Swapping residues in an antibody against a Citrobacter phage-like protein

The target was a phage-like protein from Citrobacter freundii: MPELLRELKWSPDGCIVESIPAGVYSDGELPARAEKIATELGIIQFDGGDVHVAAEPTPEPEPPKTKREKTK

The starting antibody Fv, with heavy (HC) and light (LC) chains each numbered sequentially: VH: EVKLVESGGGLVQPGGSRKLSCAASGFTLNDYFMAWVRQAPGKGPEWVAFILKDLPLTYYADTVTGRFTISRENAKNTLYLEMSSLRSEDTAMYYCARRGPMDEDARVFDYWGQGTSVTVSS VL: DVVMTQTPLSLPVSLGDQASISCRSSQSLLDRNGDQLLHWYLQKPGQSPKLLIYKASNRFSGVPDRFSGSGSGTDFTLKISRVEAEDLGVYFCSQGLQLPRTFGGGTKLEIK

Predicted structure:
Amino acid sequence: MPELLRELKWSPDGCIVESIPAGVYSDGELPARAEKIATELGIIQFDGGDVHVAAEPTPEPEPPKTKREKTK
Amino acid sequence: EVKLVESGGGLVQPGGSRKLSCAASGFTLNDYFMAWVRQAPGKGPEWVAFILKDLPLTYYADTVTGRFTISRENAKNTLYLEMSSLRSEDTAMYYCARRGPMDEDARVFDYWGQGTSVTVSS
Amino acid sequence: DVVMTQTPLSLPVSLGDQASISCRSSQSLLDRNGDQLLHWYLQKPGQSPKLLIYKASNRFSGVPDRFSGSGSGTDFTLKISRVEAEDLGVYFCSQGLQLPRTFGGGTKLEIK
Repeated sequence: MPELLRELKWSPDGCIVESIPAGVYSDGELPARAEKIATELGIIQFDGGDVHVAAEPTPEPEPPKTKREKTK
Repeated sequence: EVKLVESGGGLVQPGGSRKLSCAASGFTLNDYFMAWVRQAPGKGPEWVAFILKDLPLTYYADTVTGRFTISRENAKNTLYLEMSSLRSEDTAMYYCARRGPMDEDARVFDYWGQGTSVTVSS
Repeated sequence: DVVMTQTPLSLPVSLGDQASISCRSSQSLLDRNGDQLLHWYLQKPGQSPKLLIYKASNRFSGVPDRFSGSGSGTDFTLKISRVEAEDLGVYFCSQGLQLPRTFGGGTKLEIK
């Protein structure tokens, strides 16, 4: 179960900035690009052993409550 | 050749403001996570702020949140740090740094500028 | 925050000596890809830090092969096989796993 240690600011479409709150999420619940950015920043951690690879999310779960921001 | 050159430091009064610049050459700023990192005299470096590649999404150390703003101007290939409400503990050499190498996901500061000194003193 | 602890604080050497610097982290620096996100920098007198070693053991471009890094988890070592005058300065370790990025307090390599 991934945990965001801080709020993640990211853009799903390259235009609108959204926020994913800090907290614990189910495997596959976070969008893959959001997880990658959070990993690169160092604001996400995972429970031991199992890697995200076992969850192949064809449908991604809706992220938890997010705030929209305009990028321009 | 990758080069980063900081400017805009100097002596400032407590509560004052300063805007630092970092001119980049040899690469495109927008293609990299960029950081400001500071180093107080006799101390190890301290990360201050990140700005992500592509979009201007920003993250700050708790010690500067609400007082400092990192930004970039892509047309000038220049990174900025706006500092306000300066305190004596903000006294440091301020470096801009590039996160790289991009293709290895190393999450390391591979190039640093020479720094610009900020002294906050009564 | 991940705390980085370096020993020794000062390391006096003669030119040509071997040198060994220790860095310990308050938690494992192993990431999901199996990389050890521990990095080493050298700050020569009057200069900014320069990257030497990334991911525990990889030499950055232009770094001589007398520098080597090793270790895993929480315990890491930088070794210099034959110290040269250009190697003098302060060495810092740093972790790239978590925000805030954190650095050790430094090890000063200096002439006896």

Nothing here was measured; every structure and outcome came from computational prediction.

The first mutant was HC F33P/F50Y. Phe33, in CDR-H1, lay against target Glu40 and Leu41, while Phe50, in CDR-H2, only grazed Leu41. The pair was predicted to bind worse than the start. Tyr50 hydrogen-bonded to Glu40 and, like LC Leu99, gained packing against Leu41, but Pro33 hardly reached Glu40. Losing the ring at 33 may have outweighed those gains.

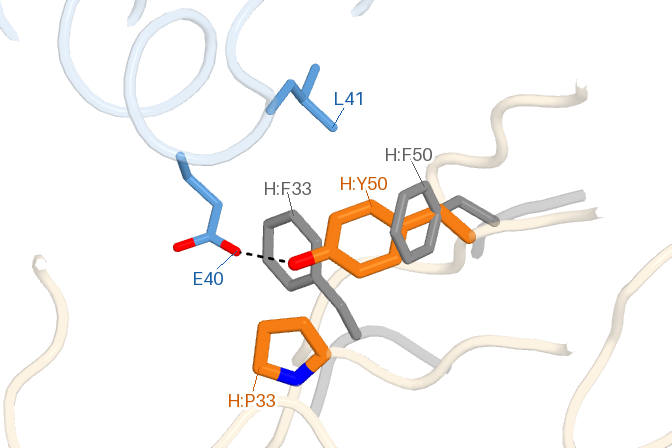
HC F33P/F50Y beside target Glu40 and Leu41, with old side chains gray, new ones orange and target residues blue. These views use one predicted model apiece and draw its polar contacts as dashes; the discussion ignores those that don't recur across predictions.

HC A106P changed a CDR-H3 alanine that had no consistent contact with the target. It was predicted to bind about as well as the start and was not kept. Proline made no lasting contact either, which probably explained the tolerance, although neighboring HC Arg107 lost its hydrogen bond to the backbone of target Thr39.

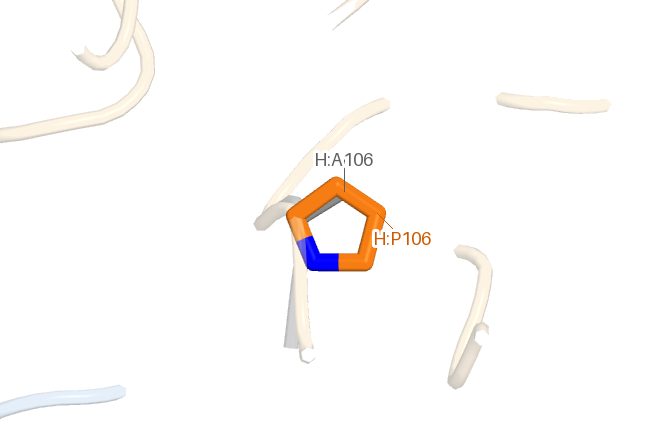
HC A106P, with no target residue near enough to draw.

In CDR-L3, LC P100R replaced a proline that just brushed target Arg6. Predicted binding was far worse, and the antibody could not be placed reliably. The rigid proline may have shaped the loop for its neighbors, LC Leu99 and Arg101, both of which hydrogen-bonded to the target's backbone.

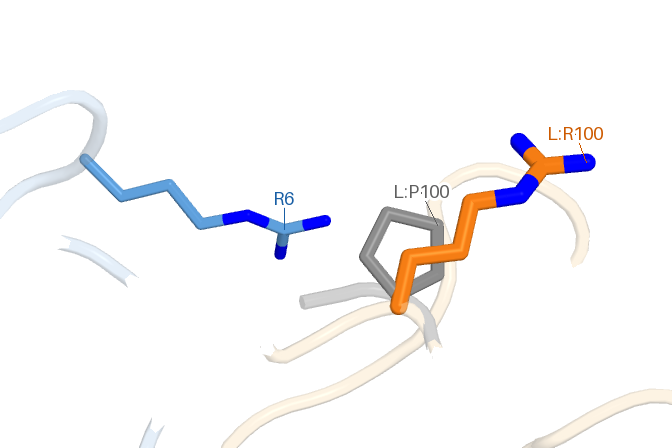
LC P100R overlaid on the earlier pose, near target Arg6.

LC R32N shortened a CDR-L1 arginine that rested on target Phe46. This mutant was predicted to bind worse. Asparagine still met Phe46 and added target Val51, so the contacts did not explain the decline.

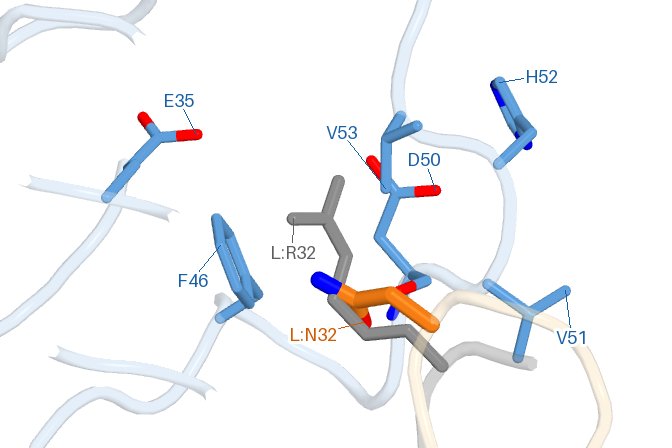
LC R32N with target residues including Glu35, Phe46, Asp50 and Val51.

HC P56I altered a CDR-H2 proline in faint contact with target Thr71. The model predicted worse binding. Isoleucine settled against target Val17, while HC Leu52 came off target Leu41. Removing proline's backbone constraint perhaps cost more than the new hydrophobic contact returned.

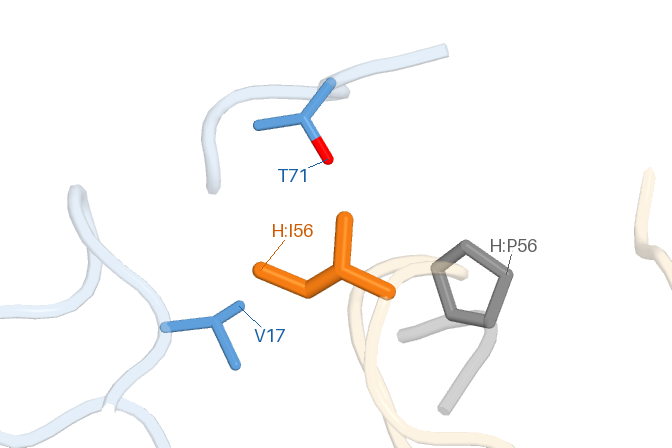
HC P56I with target Val17 and Thr71.

LC P100I returned to the proline beside target Arg6, this time with a branched hydrocarbon. It was predicted to bind far worse, with no dependable arrangement of the complex. Charged and nonpolar replacements had fared alike, suggesting that proline's backbone geometry was what mattered.

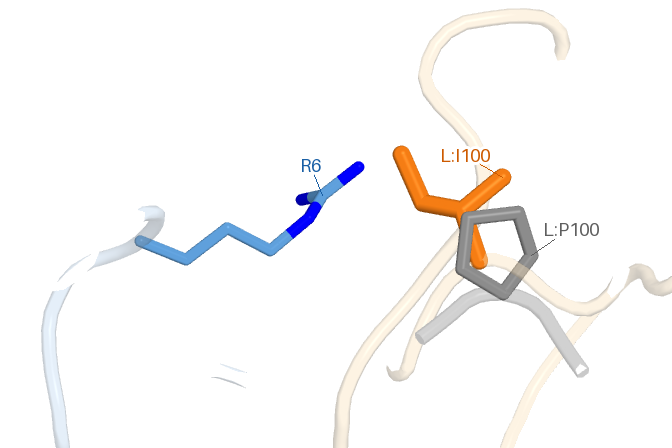
LC P100I next to target Arg6.

HC T58W/LC R32E changed both chains. Thr58 made a backbone hydrogen bond to target Lys9, and Arg32 leaned on target Phe46. The combination was expected to bind far worse, and its position on the target was uncertain. Tryptophan might have crowded CDR-H2, or glutamate might have been repelled by acidic target residues; the two effects could not be separated.

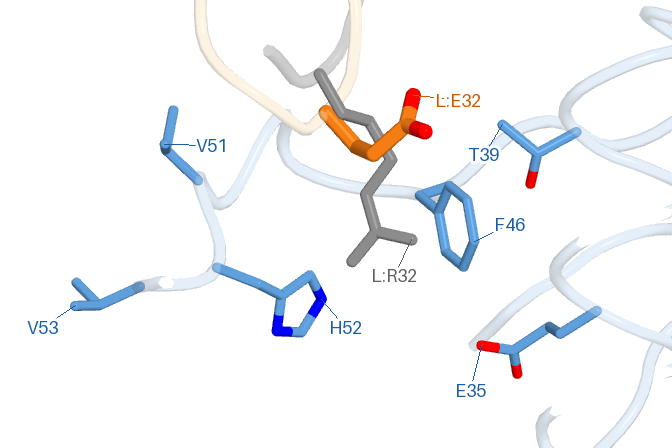
LC R32E with target residues including Glu35, Thr39 and Phe46.

HC R107Y/LC R101S exchanged two arginines. Arg107 lay along target Thr39 and Glu40 and hydrogen-bonded to the Thr39 backbone, while Arg101 bonded to the backbone of target Glu40 and Leu41. Far worse binding was predicted, and no trustworthy complex emerged. Arginine is well suited to donating hydrogen bonds to exposed carbonyls at a helix end, a role probably lost through one or both swaps.

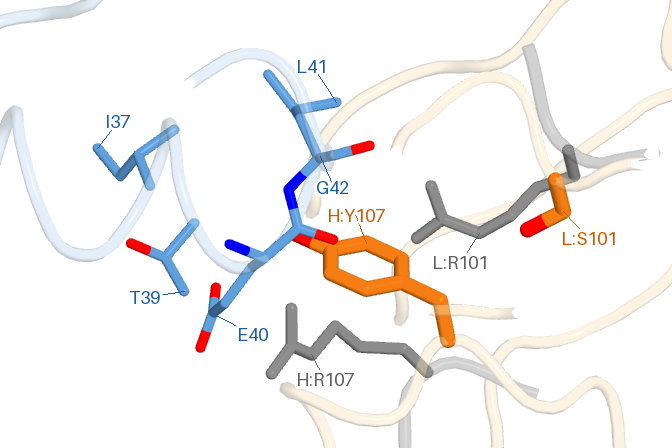
HC R107Y/LC R101S overlaid on the earlier pose, around target Thr39, Glu40 and Leu41.

HC F33I replaced only the ring covering target Glu40 and Leu41. The mutant was predicted to bind worse. Isoleucine held no stable contact and the antibody shifted, suggesting that this spot needed the reach and flat face of an aromatic ring as well as hydrophobicity.

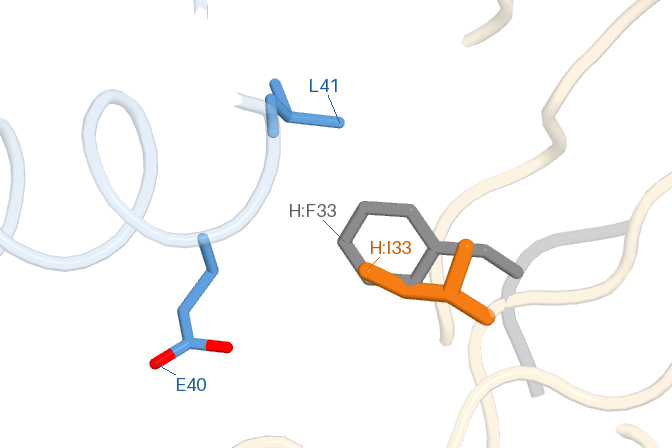
HC F33I facing target Glu40 and Leu41.

HC Y59A trimmed a CDR-H2 tyrosine that hydrogen-bonded to the backbone of target Lys9 and pressed against target Leu41. Binding came out far worse in the prediction, which gave no reliable placement. Alanine could do neither job, so a bridge between two segments of the target was probably gone.

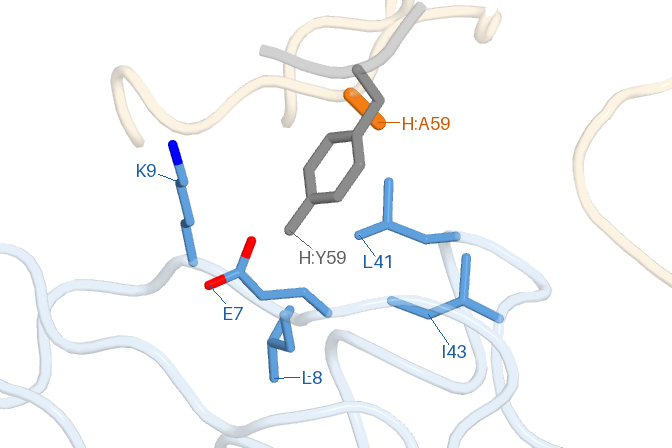
HC Y59A with target residues including Lys9, Leu41 and Ile43.

LC Q98R lengthened a CDR-L3 glutamine that only skimmed target Leu5, Leu41, Gly42 and Gln45. It was predicted to bind better and replaced the start as the current lead. Arginine hydrogen-bonded to the backbone of target Ile44 and lay against Gln45. Its extra reach apparently turned loose proximity into a hold on that strand.

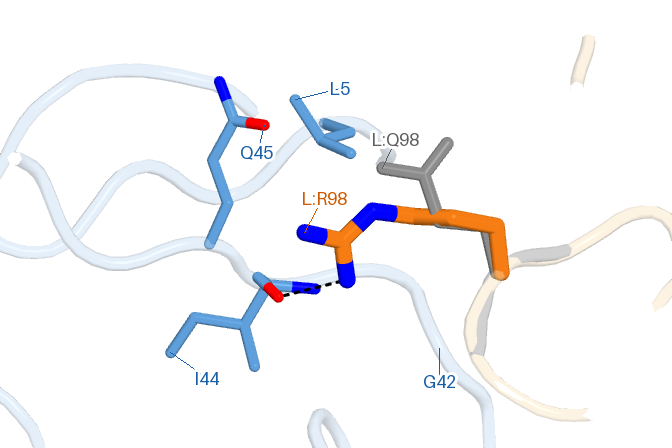
LC Q98R near target Leu5, Gly42, Ile44 and Gln45, with the previous antibody overlaid on the new pose.

On that background, HC L52I/LC L97I converted two leucines to their isomer. Leu52 sat against target Leu41, and Leu97 scarcely met target Gly42. The prediction was for worse binding than the current lead. Ile52 only grazed Leu41, Ile97 remained marginal, and the antibody moved. Branching nearer the backbone may have fitted poorly at either site.

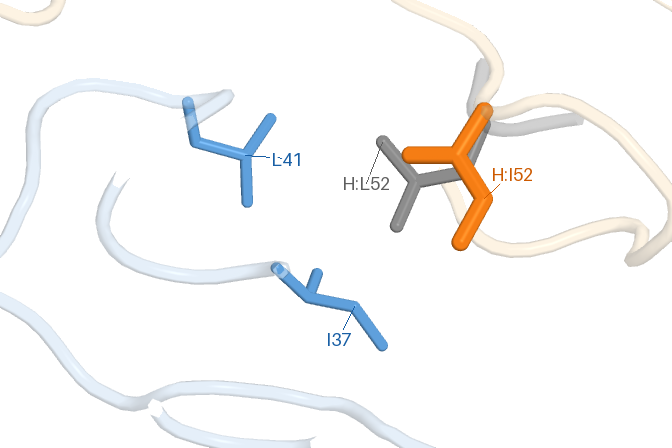
HC L52I beside target Ile37 and Leu41.

HC L52Y/L55D replaced two CDR-H2 leucines, which touched target Leu41 and Gly14 respectively. This pair was predicted to bind worse. Tyr52 reached target Ile37 and hydrogen-bonded to Glu40, but Asp55 made only glancing contact with target Ser11 and Gly14. The antibody shifted, losing the bond from HC Thr58 to target Lys9 and the packing of LC Leu99 against target Arg6. Those losses probably exceeded what tyrosine added.

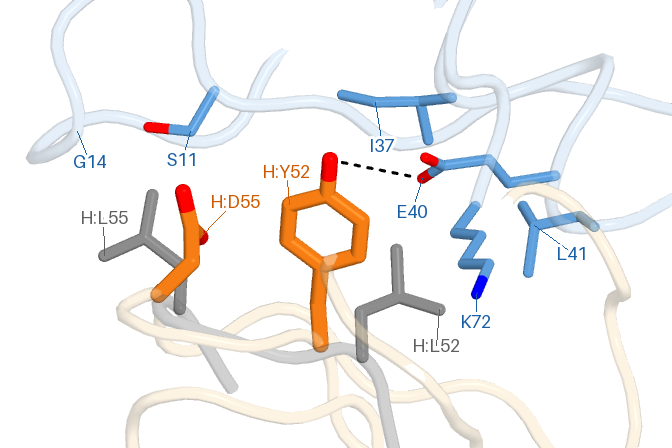
HC L52Y/L55D with target Ser11, Gly14, Ile37, Glu40 and Leu41.

HC F33W enlarged the ring over target Glu40 and Leu41. Predicted to bind better, it joined LC Q98R in the current lead. Tryptophan kept both contacts, and LC Leu99 gained packing against Leu41 while HC Leu52 lost it. The broader ring likely covered this end of the helix more fully.

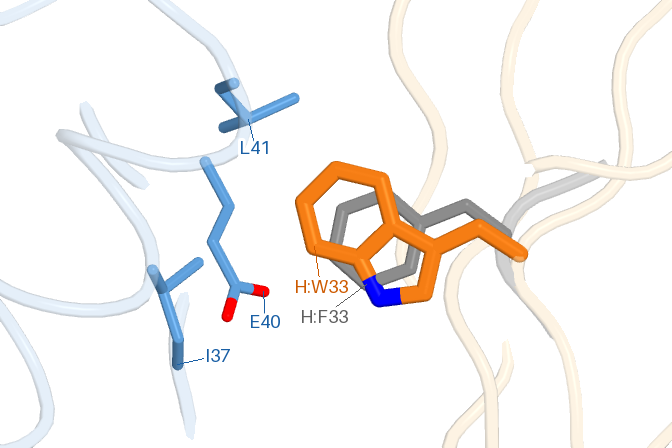
HC F33W with target Ile37, Glu40 and Leu41.

HC W33V/LC L99P changed that tryptophan along with a leucine that nestled among target Arg6, Leu41 and Ile43 and shared a backbone-to-backbone hydrogen bond with target Gly42. The mutant was predicted to bind far worse, and its docking was unresolved. Valine lacks the ring and proline lacks a backbone amide hydrogen, so either could have undermined the interface.

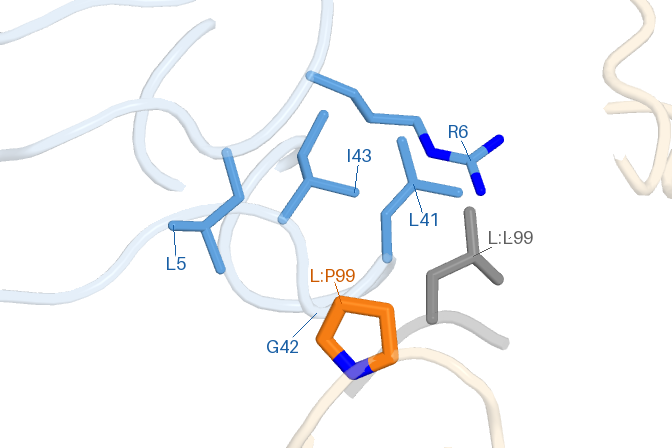
LC L99P overlaid on the earlier pose, near target Arg6, Leu41, Gly42 and Ile43.

HC W33R put a positive charge where tryptophan covered target Glu40 and Leu41. Modelled binding was far worse. Arg33 formed a salt bridge with Glu40, but HC Arg99 lost its own bridge to that residue. The swap seemed merely to trade one ion pair for another while giving up the ring's packing.

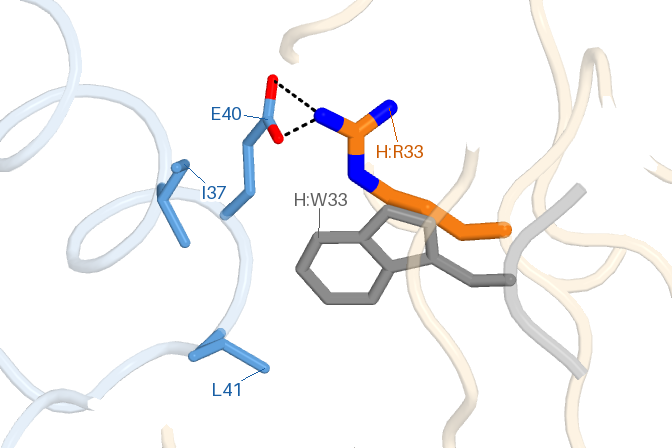
HC W33R near target Ile37, Glu40 and Leu41.

HC W33N exchanged the same ring on target Glu40 and Leu41 for a small amide. It too was predicted to bind far worse. Asparagine hardly reached Glu40, and LC Leu99 lost its hold on Leu41, again pointing to a need for aromatic bulk.

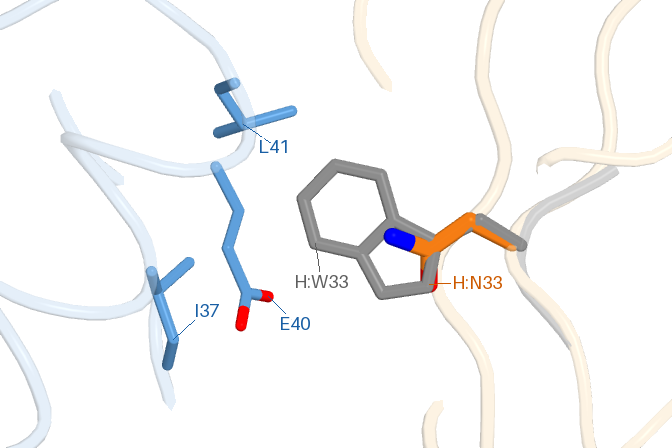
HC W33N opposite target Ile37, Glu40 and Leu41.

HC L55I/L57V reshaped two hydrophobic CDR-H2 residues. Leu55 touched target Gly14, and Leu57 lay across target Lys9, Trp10 and Val17. The pair was predicted to bind better and was kept. Ile55 reached target Ser11 as well as Gly14, while Val57 retained Lys9 and Val17 but left Trp10. HC Tyr60 also lost its backbone hydrogen bond to target Arg6. The loop may have seated more snugly, but the contacts did not clearly explain the gain, and neither swap was tested alone.

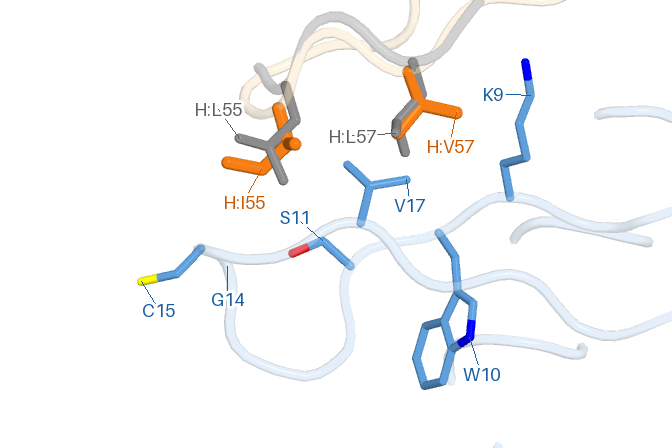
HC L55I/L57V with target Lys9, Trp10, Ser11, Gly14 and Val17.

The best design overall carried HC F33W/L55I/L57V and LC Q98R, and was predicted to bind far better than the start, with a confidently modelled interface.

Its sequence: VH: EVKLVESGGGLVQPGGSRKLSCAASGFTLNDYWMAWVRQAPGKGPEWVAFILKDIPVTYYADTVTGRFTISRENAKNTLYLEMSSLRSEDTAMYYCARRGPMDEDARVFDYWGQGTSVTVSS VL: DVVMTQTPLSLPVSLGDQASISCRSSQSLLDRNGDQLLHWYLQKPGQSPKLLIYKASNRFSGVPDRFSGSGSGTDFTLKISRVEAEDLGVYFCSQGLRLPRTFGGGTKLEIK

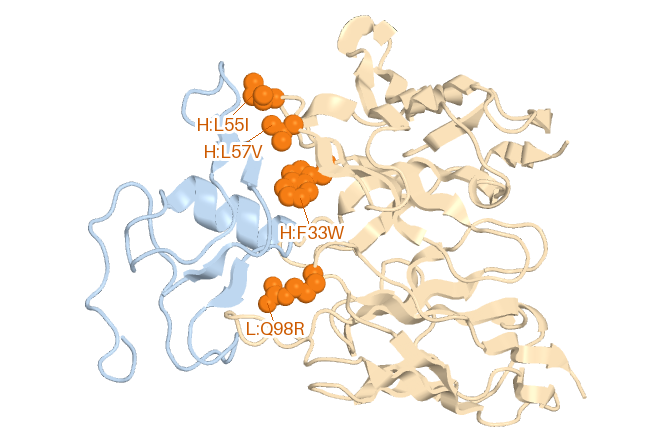
The whole final complex, with the target pale blue, the antibody pale orange and the side chains that differ from the start as orange spheres.

The predictions favored an antibody that enclosed target Thr39 through Ile44 with hydrophobic packing and hydrogen bonds to the backbone. That meant a large aromatic at HC 33, preferably tryptophan, over target Glu40 and Leu41; tyrosine at HC 59, linking target Leu41 and Lys9; and leucine at LC 99, beside target Gly42 and Ile43. Arginines at HC 107, LC 101 and LC 98 reached the target's backbone, and in the final model LC Arg98 also touched target Leu5 and paired with Asp50. HC Arg99 supplied the countercharge for target Glu40. Around this core, the predictions preferred arginine at LC 32 against target Phe46, and isoleucine and valine together at HC 55 and 57.

They disfavored nonaromatic residues at HC 33, truncating HC Tyr59, removing HC Arg107 and LC Arg101 together, and replacing the prolines at HC 56 and especially LC 100, however little those touched the target. New hydrogen bonds or salt bridges to target Glu40 did not improve predicted binding in mutants that also gave up existing packing.